A tyrosine stands out on the helical face of this target, a broad aromatic ring close to a pair of leucines and surrounded by charged side chains. The protein is a rubrerythrin diiron-binding domain-containing protein from a Thermoprotei archaeon, and the sequence shown may be just one domain of it.

Target: MPHTIADILKAAIGLEKKMSEFYRKFAEVVPAHRVLLLRFSSDEIRHAEILTQLIEEAGSAILNQPAPRAVEEALSRAREDGHRLVRVVDSLRRGGRVEREVLYQVMIANEECSMEFYRALHGSLSPEGKRALLKILEEEYEHLEAARRLRTRIQGL

Starting design, an 85-residue minibinder: GSARLRRLLREIRRTGARLLRMLRNGEPVEDTGLISDLFFDFMDLQLRARREAEASGDPAEIARAAAYEKAGFRTFRRVVRALNA

A model of the two together, with the target as the first chain:
């Protein structure tokens, strides 16, 4: 069955929470960036809260819409990219070693994917919903820019 | 050189200029949907340009896309401030 907009928003909440867990685990293994990564983890939880409130405040006409094909395709890509995210988080939970380059690659890929997903979704939302997504996107972009700076320092560039 | 990168950079310039004109003209917050749609398109162009440049492996193209992205951050902040004012 095709997803409704409500289903899409619930999936987004789940992705934000997994990203939050990723940042918390990342912070444990790279202490030099602990404060920054814990702030990013907190940002992802706040994004989940924003999306939850959006579901609570959106009307049934919006929430019950079938998701447009572009939104379904963006969700599919987000879930596909999320497999690596899940595997990395699981490895960190078990005390496994994950190369720092892999951590930055996962961070960058998931922040980019999240931004593409929200771009696809925004057209289905009210003006209030679009504003909520813009608040999320500003922080996601800051995360992505930070990840690129940190990765560049490791590569000696 | 990729032709695709050049097209993306042109679209970034056009979209950014349009956003800045709307902000200078005091474009009313009532049309939040239009400004938001244009802002999302601007952001998407930046991400695609960065990916295209990185896929090319050309350091000059990567540096050029990164410069557009840095300028784009400043535009993003101005748009978000205007929508939340």
């Amino acid at each position: 069955m095709p997803h409704t907009i409500a289903d899409i928003l619930k999936a987004a909440i789940g992705l934000e929470k997994k990203m939050s867990e990723f940042y918390r685990k990342f912070a444990e293994v790279v202490p030099a960036h602990r404060v920054l990564l814990l702030r990013f983890s907190s940002d992802e939880i706040r994004h989940a809260e924003i999306l939850t409130q959006l579901i609570e405040e959106a009307g049934s006409a919006i929430l019950n819409q079938p998701a447009p094909r572009a939104v379904e395709e963006a969700l599919s890509r987000a879930r596909e990219d999320g497999h690596r995210l899940v595997r990395v988080v699981d490895s960190l939970r078990r005390g496994g070693r994950v190369e720092r380059e892999v951590l930055y690659q996962v961070m960058i890929a998931n922040e980019e994917c999240s931004m593409e997903f929200y771009r696809a979704l925004h057209g289905s939302l009210s003006p209030e919903g679009k504003r909520a997504l813009l608040k999320i996107l500003e922080e996601e972009y800051e995360h992505l820019e930070a990840a690129r700076r940190l990765r560049t320092r490791i590569q000696g560039l | 050189g990729s032709a695709r990168l050049r097209r993306l950079l042109r679209e970034i310039r056009r979209t950014g200029a349009r956003l800045l004109r709307m902000l200078r003209n005091g474009e009313p917050v009532e049309d939040t949907g239009l400004i938001s749609d244009l802002f999302f398109d601007f952001m998407d162009l930046q991400l695609r340009a960065r990916r295209e440049a990185e896929a090319s492996g050309d350091p000059a193209e990567i540096a050029r896309a990164a410069a557009y992205e840095k300028a784009g951050f400043r535009t993003f902040r101005r748009v978000v401030r205007a929508l939340n004012a």

Nothing here was tested at the bench; all structures and all effects on binding are a model's predictions.

The binder meets the target mainly through its second and third helices. Each trial mutates the parent sequence, the best design up to that point, and is compared with it.

## Trial 1: positions 39 and 69

Problem: Binder F39, in helix 2, rests on target L134. Binder E69, in helix 3, lies against target Y141 and forms a salt bridge with R148. What does F39->W/E69->M do?

Solution: The pair is predicted to bind more weakly and is dropped. The model cannot place this binder with confidence, so there are no new contacts to interpret, and neither mutation can be singled out.

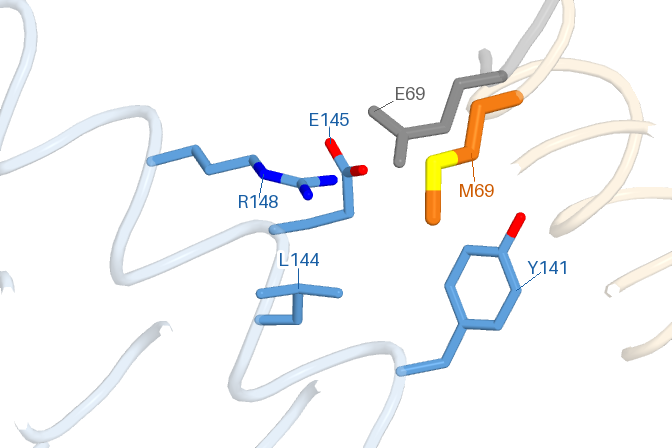
The binder's E69->M near target Y141, L144, E145 and R148, with the old side chain gray, the new one orange and the target's residues blue. Here and below, any dashes link polar atoms that lie close in one sampled model; some don't hold up in repeat predictions, and the text doesn't count them.

## Trial 2: position 69

Problem: What if E69->A, on its own, removes the binder glutamate that touches target Y141 and R148?

Solution: The predicted effect is positive, and this becomes the parent sequence. Alanine only grazes Y141. Elsewhere, binder R50 gains a salt bridge to target E145 and T32 meets target K130, although binder D37 loses its bridge to K130. A small side chain may let the helices settle better around the tyrosine.

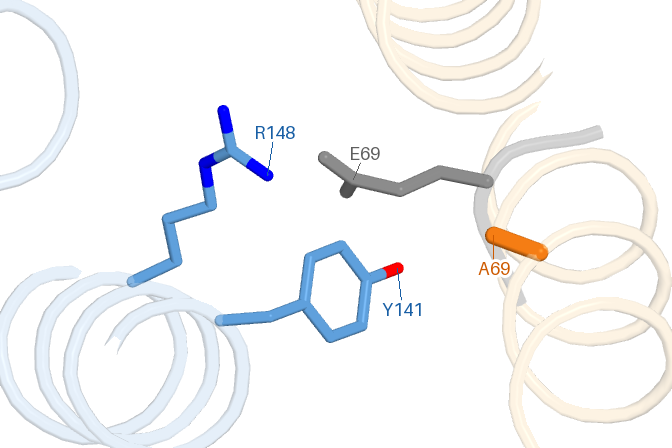
The binder's E69->A beside target Y141 and R148.

## Trial 3: position 69

Problem: Binder A69 makes only light contact with target Y141. How does the slightly larger, polar threonine of A69->T compare?

Solution: It is inferior by the score, so alanine stays. T69 lies against Y141 and makes a backbone hydrogen bond with it, but binder M43 trades Y141 for target L137, and T32 leaves target K130. The branched side chain may gain its own contact at its neighbors' expense.

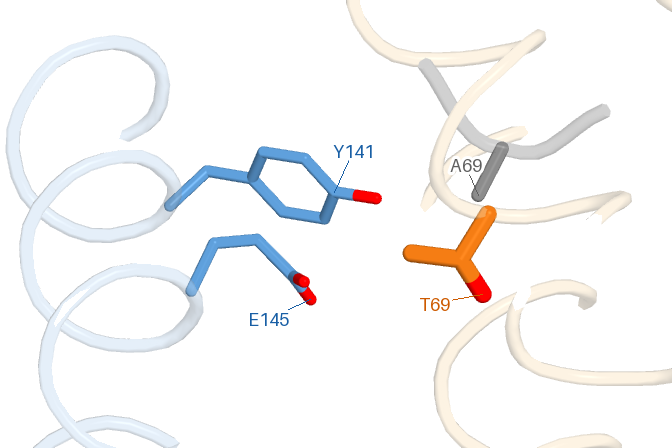
The binder's A69->T beside target Y141 and E145.

## Trial 4: positions 42 and 77

Problem: Binder F42, in helix 2, brushes target Y141, while R77, in helix 3, forms salt bridges with target E138 and E142. What follows from F42->Y/R77->Y?

Solution: This variant is expected to be a much weaker binder and is set aside. No reliable bound structure emerges. Removing a positive charge beside the glutamates is a plausible cause, but the hydroxyl added at 42 could also contribute.

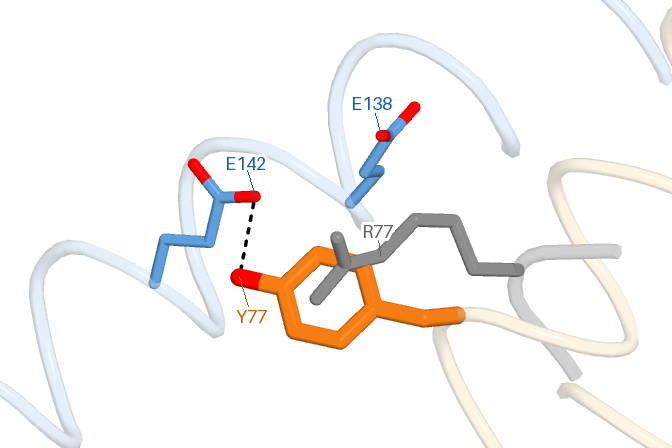
The binder's R77->Y near target E138 and E142.

## Trial 5: position 84

Problem: At the end of helix 3, binder N84 leans on target R131. What is the effect of N84->A?

Solution: The mutation is predicted to be damaging and is not kept. Alanine has no lasting contact with the target, and binder T32 loses target K130. New contacts, from binder E54 to target R148 and from F76 to target L137, do not compensate. Asparagine's modest, polar side chain may suit this charged edge.

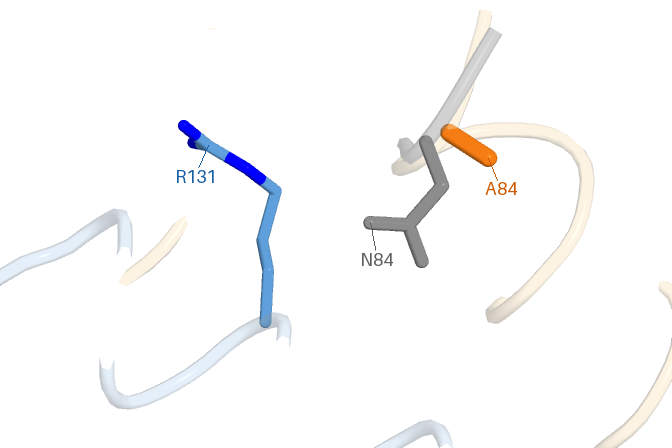
The binder's N84->A near target R131.

## Trial 6: position 39

Problem: In the parent sequence, binder F39 touches target L134 and L137. How does F39->W fare alone?

Solution: Predicted binding is weaker, and phenylalanine remains. Tryptophan keeps L134 but loses L137. Binder T32 also leaves target K130, while E54 pairs with target R148. The larger ring probably fits the leucine surface less well.

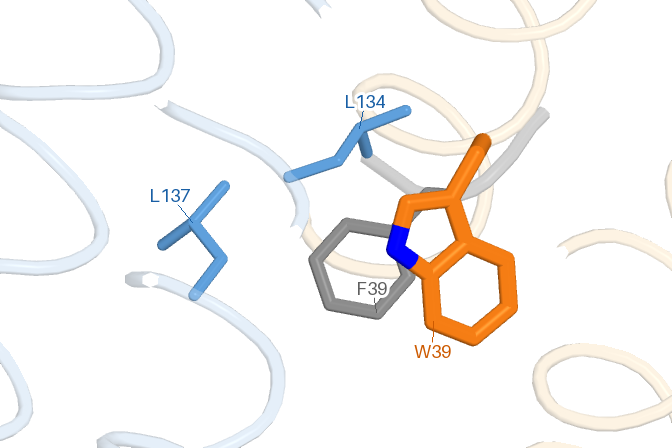
The binder's F39->W beside target L134 and L137.

## Trial 7: positions 40 and 46

Problem: In helix 2, binder F40 covers target R119, H122 and L137, and Q46 sits against target Y141. What comes of F40->Q/Q46->E?

Solution: The predicted effect is negative, so the parent sequence stands. Q40 retains only R119. E46 forms a salt bridge with target R148 but sits close to the similarly charged E145. Either the lost packing or the repulsion could be responsible.

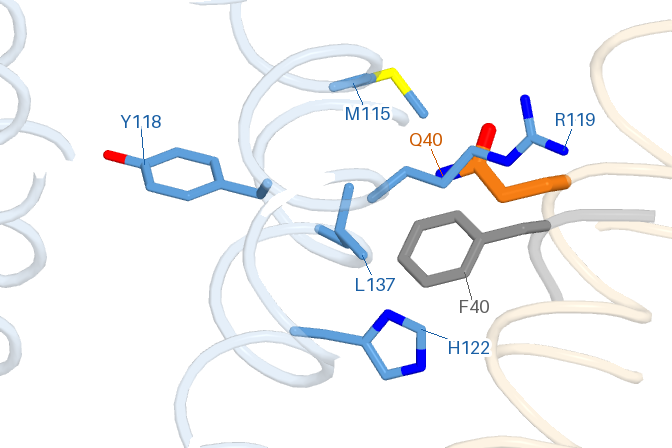
The binder's F40->Q with target M115, Y118, R119, H122 and L137.

## Trial 8: positions 40 and 54

Problem: Binder F40 still covers target R119, H122 and L137, while E54, further along helix 2, has no persistent partner on the target. What about F40->N/E54->D?

Solution: The pair is predicted to bind much more tightly, and both mutations are carried forward. N40 lies against R119 and H122 and hydrogen-bonds to the histidine, while D54 just reaches target R148. Binder S36 gains contact with target L134, and M43 with R119 and L137. A short amide may suit this polar patch and leave room for its neighbors, but the credit cannot be divided between the mutations.

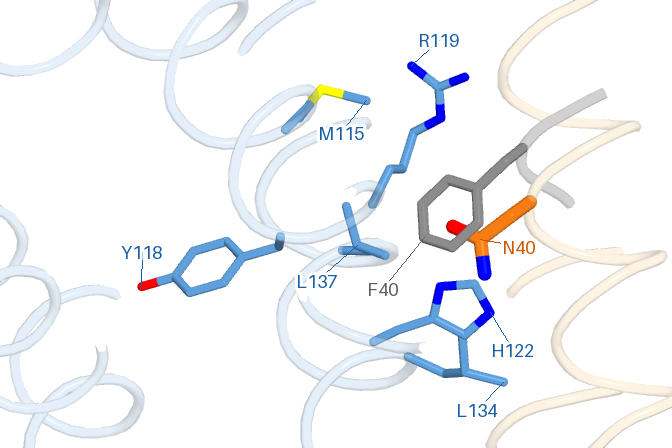
The binder's F40->N with target R119, H122, L134 and L137.

## Trial 9: position 69

Problem: Binder A69 now nestles against target Y141 and E145. What happens when A69->E restores the original glutamate?

Solution: The reversal is far inferior by the score and is discarded. The salt bridge to target R148 returns, but binder Q46 loses Y141 and D37 loses its hydrogen bond to target H122. As with threonine, extra bulk here seems to disturb the surrounding fit, and an acid near E145 may add to the cost.

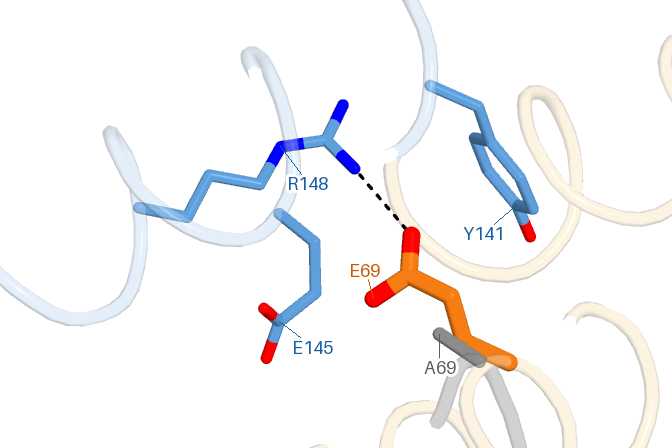
The binder's A69->E beside target Y141, E145 and R148.

## Trial 10: position 12

Problem: Binder I12, in helix 1, has no regular contact with the target. How does the design respond to I12->L?

Solution: The mutation is predicted to be highly damaging, and isoleucine is retained. Leucine does not engage the target either, so direct contacts do not explain the result. Binder T32 loses target P127 and K130, and D37 its bond to target H122, despite a few gains along helix 3. Altered packing within the binder is one possibility.

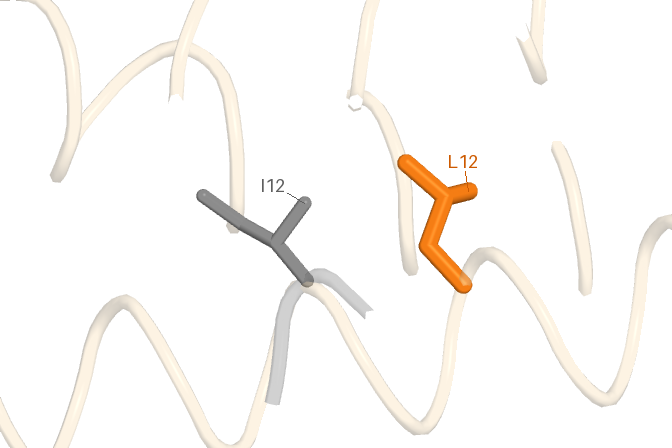
The binder's I12->L, with the old binder laid onto the new pose and no target residue close enough to draw.

## Trial 11: position 30

Problem: Binder E30, in the loop before helix 2, makes no consistent contact with the target. What does shortening it with E30->D do?

Solution: The change is predicted to be advantageous and enters the parent sequence. D30 rests on target P127 and forms a salt bridge with R131, despite the nearby negative charge of E128. The binder shifts: I35 and L38 now meet target L134, while T32 gives up P127 and K130. The shorter acid may anchor the loop in a position that brings more hydrophobic surface onto the leucine.

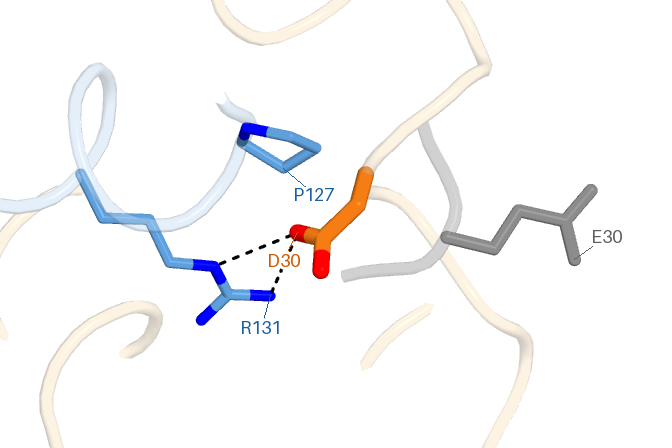
The binder's E30->D beside target P127 and R131.

## Trial 12: position 84

Problem: Binder N84 now only skims target R131 and K135. What is the result of N84->F?

Solution: A much weaker binder is expected, and the mutation is dropped. The model finds no convincing placement, which leaves the cause uncertain. With alanine also unfavorable, this position may prefer a polar side chain to a hydrophobic one of either size.

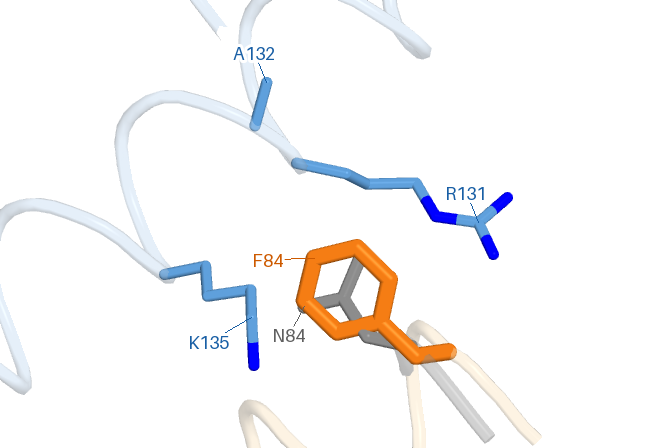
The binder's N84->F near target R131, A132 and K135.

## Trial 13: position 80

Problem: Binder V80, in helix 3, sits on target L134. How does a larger hydrophobic group, V80->F, perform?

Solution: The predicted effect is strongly negative, so valine stays. F80 reaches target K130 and R131 as well as L134, but the binder moves and D30 loses both P127 and its salt bridge to R131. The ring probably takes up space that the previous arrangement needs.

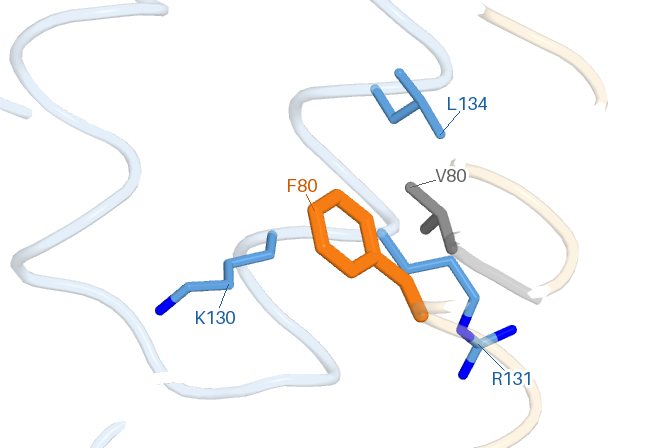
The binder's V80->F with target K130, R131 and L134, the old binder laid onto the new pose.

## Trial 14: position 76

Problem: Binder F76, in helix 3, lies across target L134, L137 and E138. What does adding a hydroxyl through F76->Y do?

Solution: The variant is predicted to bind far more weakly and is not adopted. Its position on the target is too uncertain to read contacts from. A hydroxyl pressed against the leucines might be crowded or lack a hydrogen-bond partner.

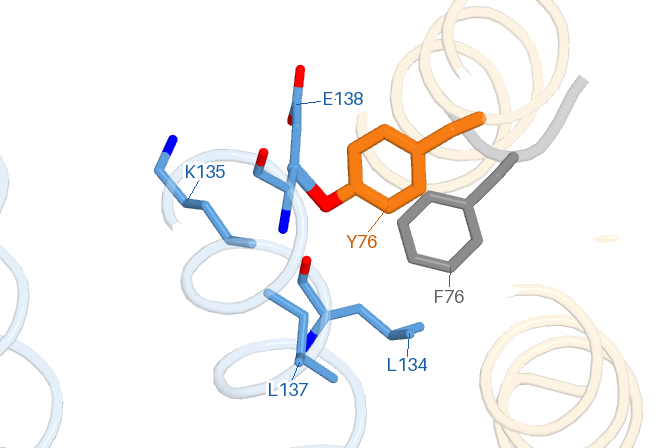
The binder's F76->Y near target L134, K135, L137 and E138.

## Trial 15: positions 40 and 50

Problem: Binder N40 now hydrogen-bonds to target R119. Binder R50, in helix 2, forms a salt bridge with target E112 but lies near the positive R148. What does N40->Y/R50->Q bring?

Solution: The pair is much inferior by the score, and the parent sequence is unchanged. Y40 spreads over target R119, H122, L134 and L137, while Q50 touches R148 and gives up E112. The binder shifts, pulling D30 off target P127 and I35 off target K130. Bulk at 40, the lost charge at 50, or both may be to blame.

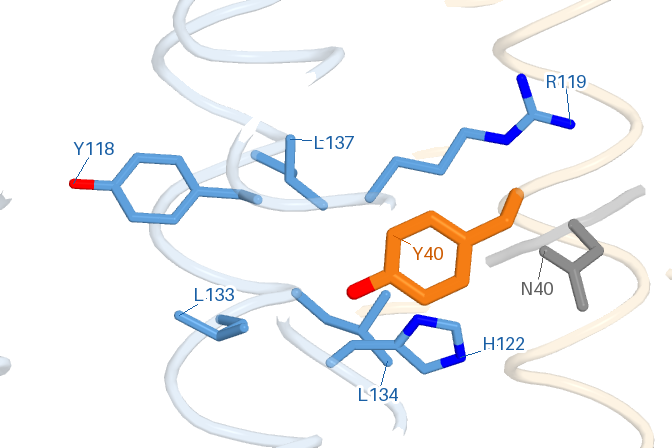
The binder's N40->Y with target R119, H122, L134 and L137.

## What this target wants from a binder

The best design comes from trial 11 and carries E30->D/F40->N/E54->D/E69->A. It is predicted to bind much more tightly than the starting design, with a confidently modelled interface.

Final design: GSARLRRLLREIRRTGARLLRMLRNGEPVDDTGLISDLFNDFMDLQLRARREADASGDPAEIARAAAYAKAGFRTFRRVVRALNA

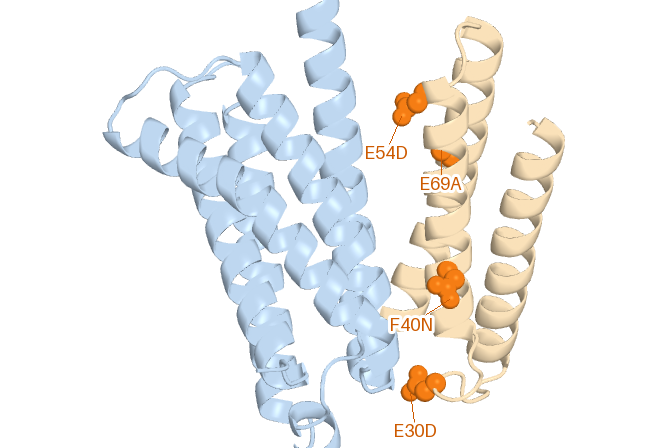
The final complex, with the target pale blue, the binder pale orange and the side chains that differ from the start as orange spheres.

The predictions favor a hydrophobic center over target L134, L137 and Y141, supplied by binder I35, L38, F39, F42, M43, F73, F76 and V80. They prefer phenylalanine at 39 and 76, valine at 80 and alanine at 69, with larger residues doing worse at each.

Around this center, they favor polar side chains matched to the target. Binder D30 pairs with target R131, and D44 with R119. Binder R50, R77 and R81 pair with target E112, E142 and E138, respectively. Hydrogen bonds join binder S36 to target H122, N40 to R119 and Q46 to Y141, although the benefit of N40 is seen only together with D54.

The predictions argue against hydrophobic replacements for binder N84, and against assuming that a position away from the interface, such as binder I12, is free to change. Above all, they discourage adding bulk just to gain a contact, since that contact often comes at the cost of others.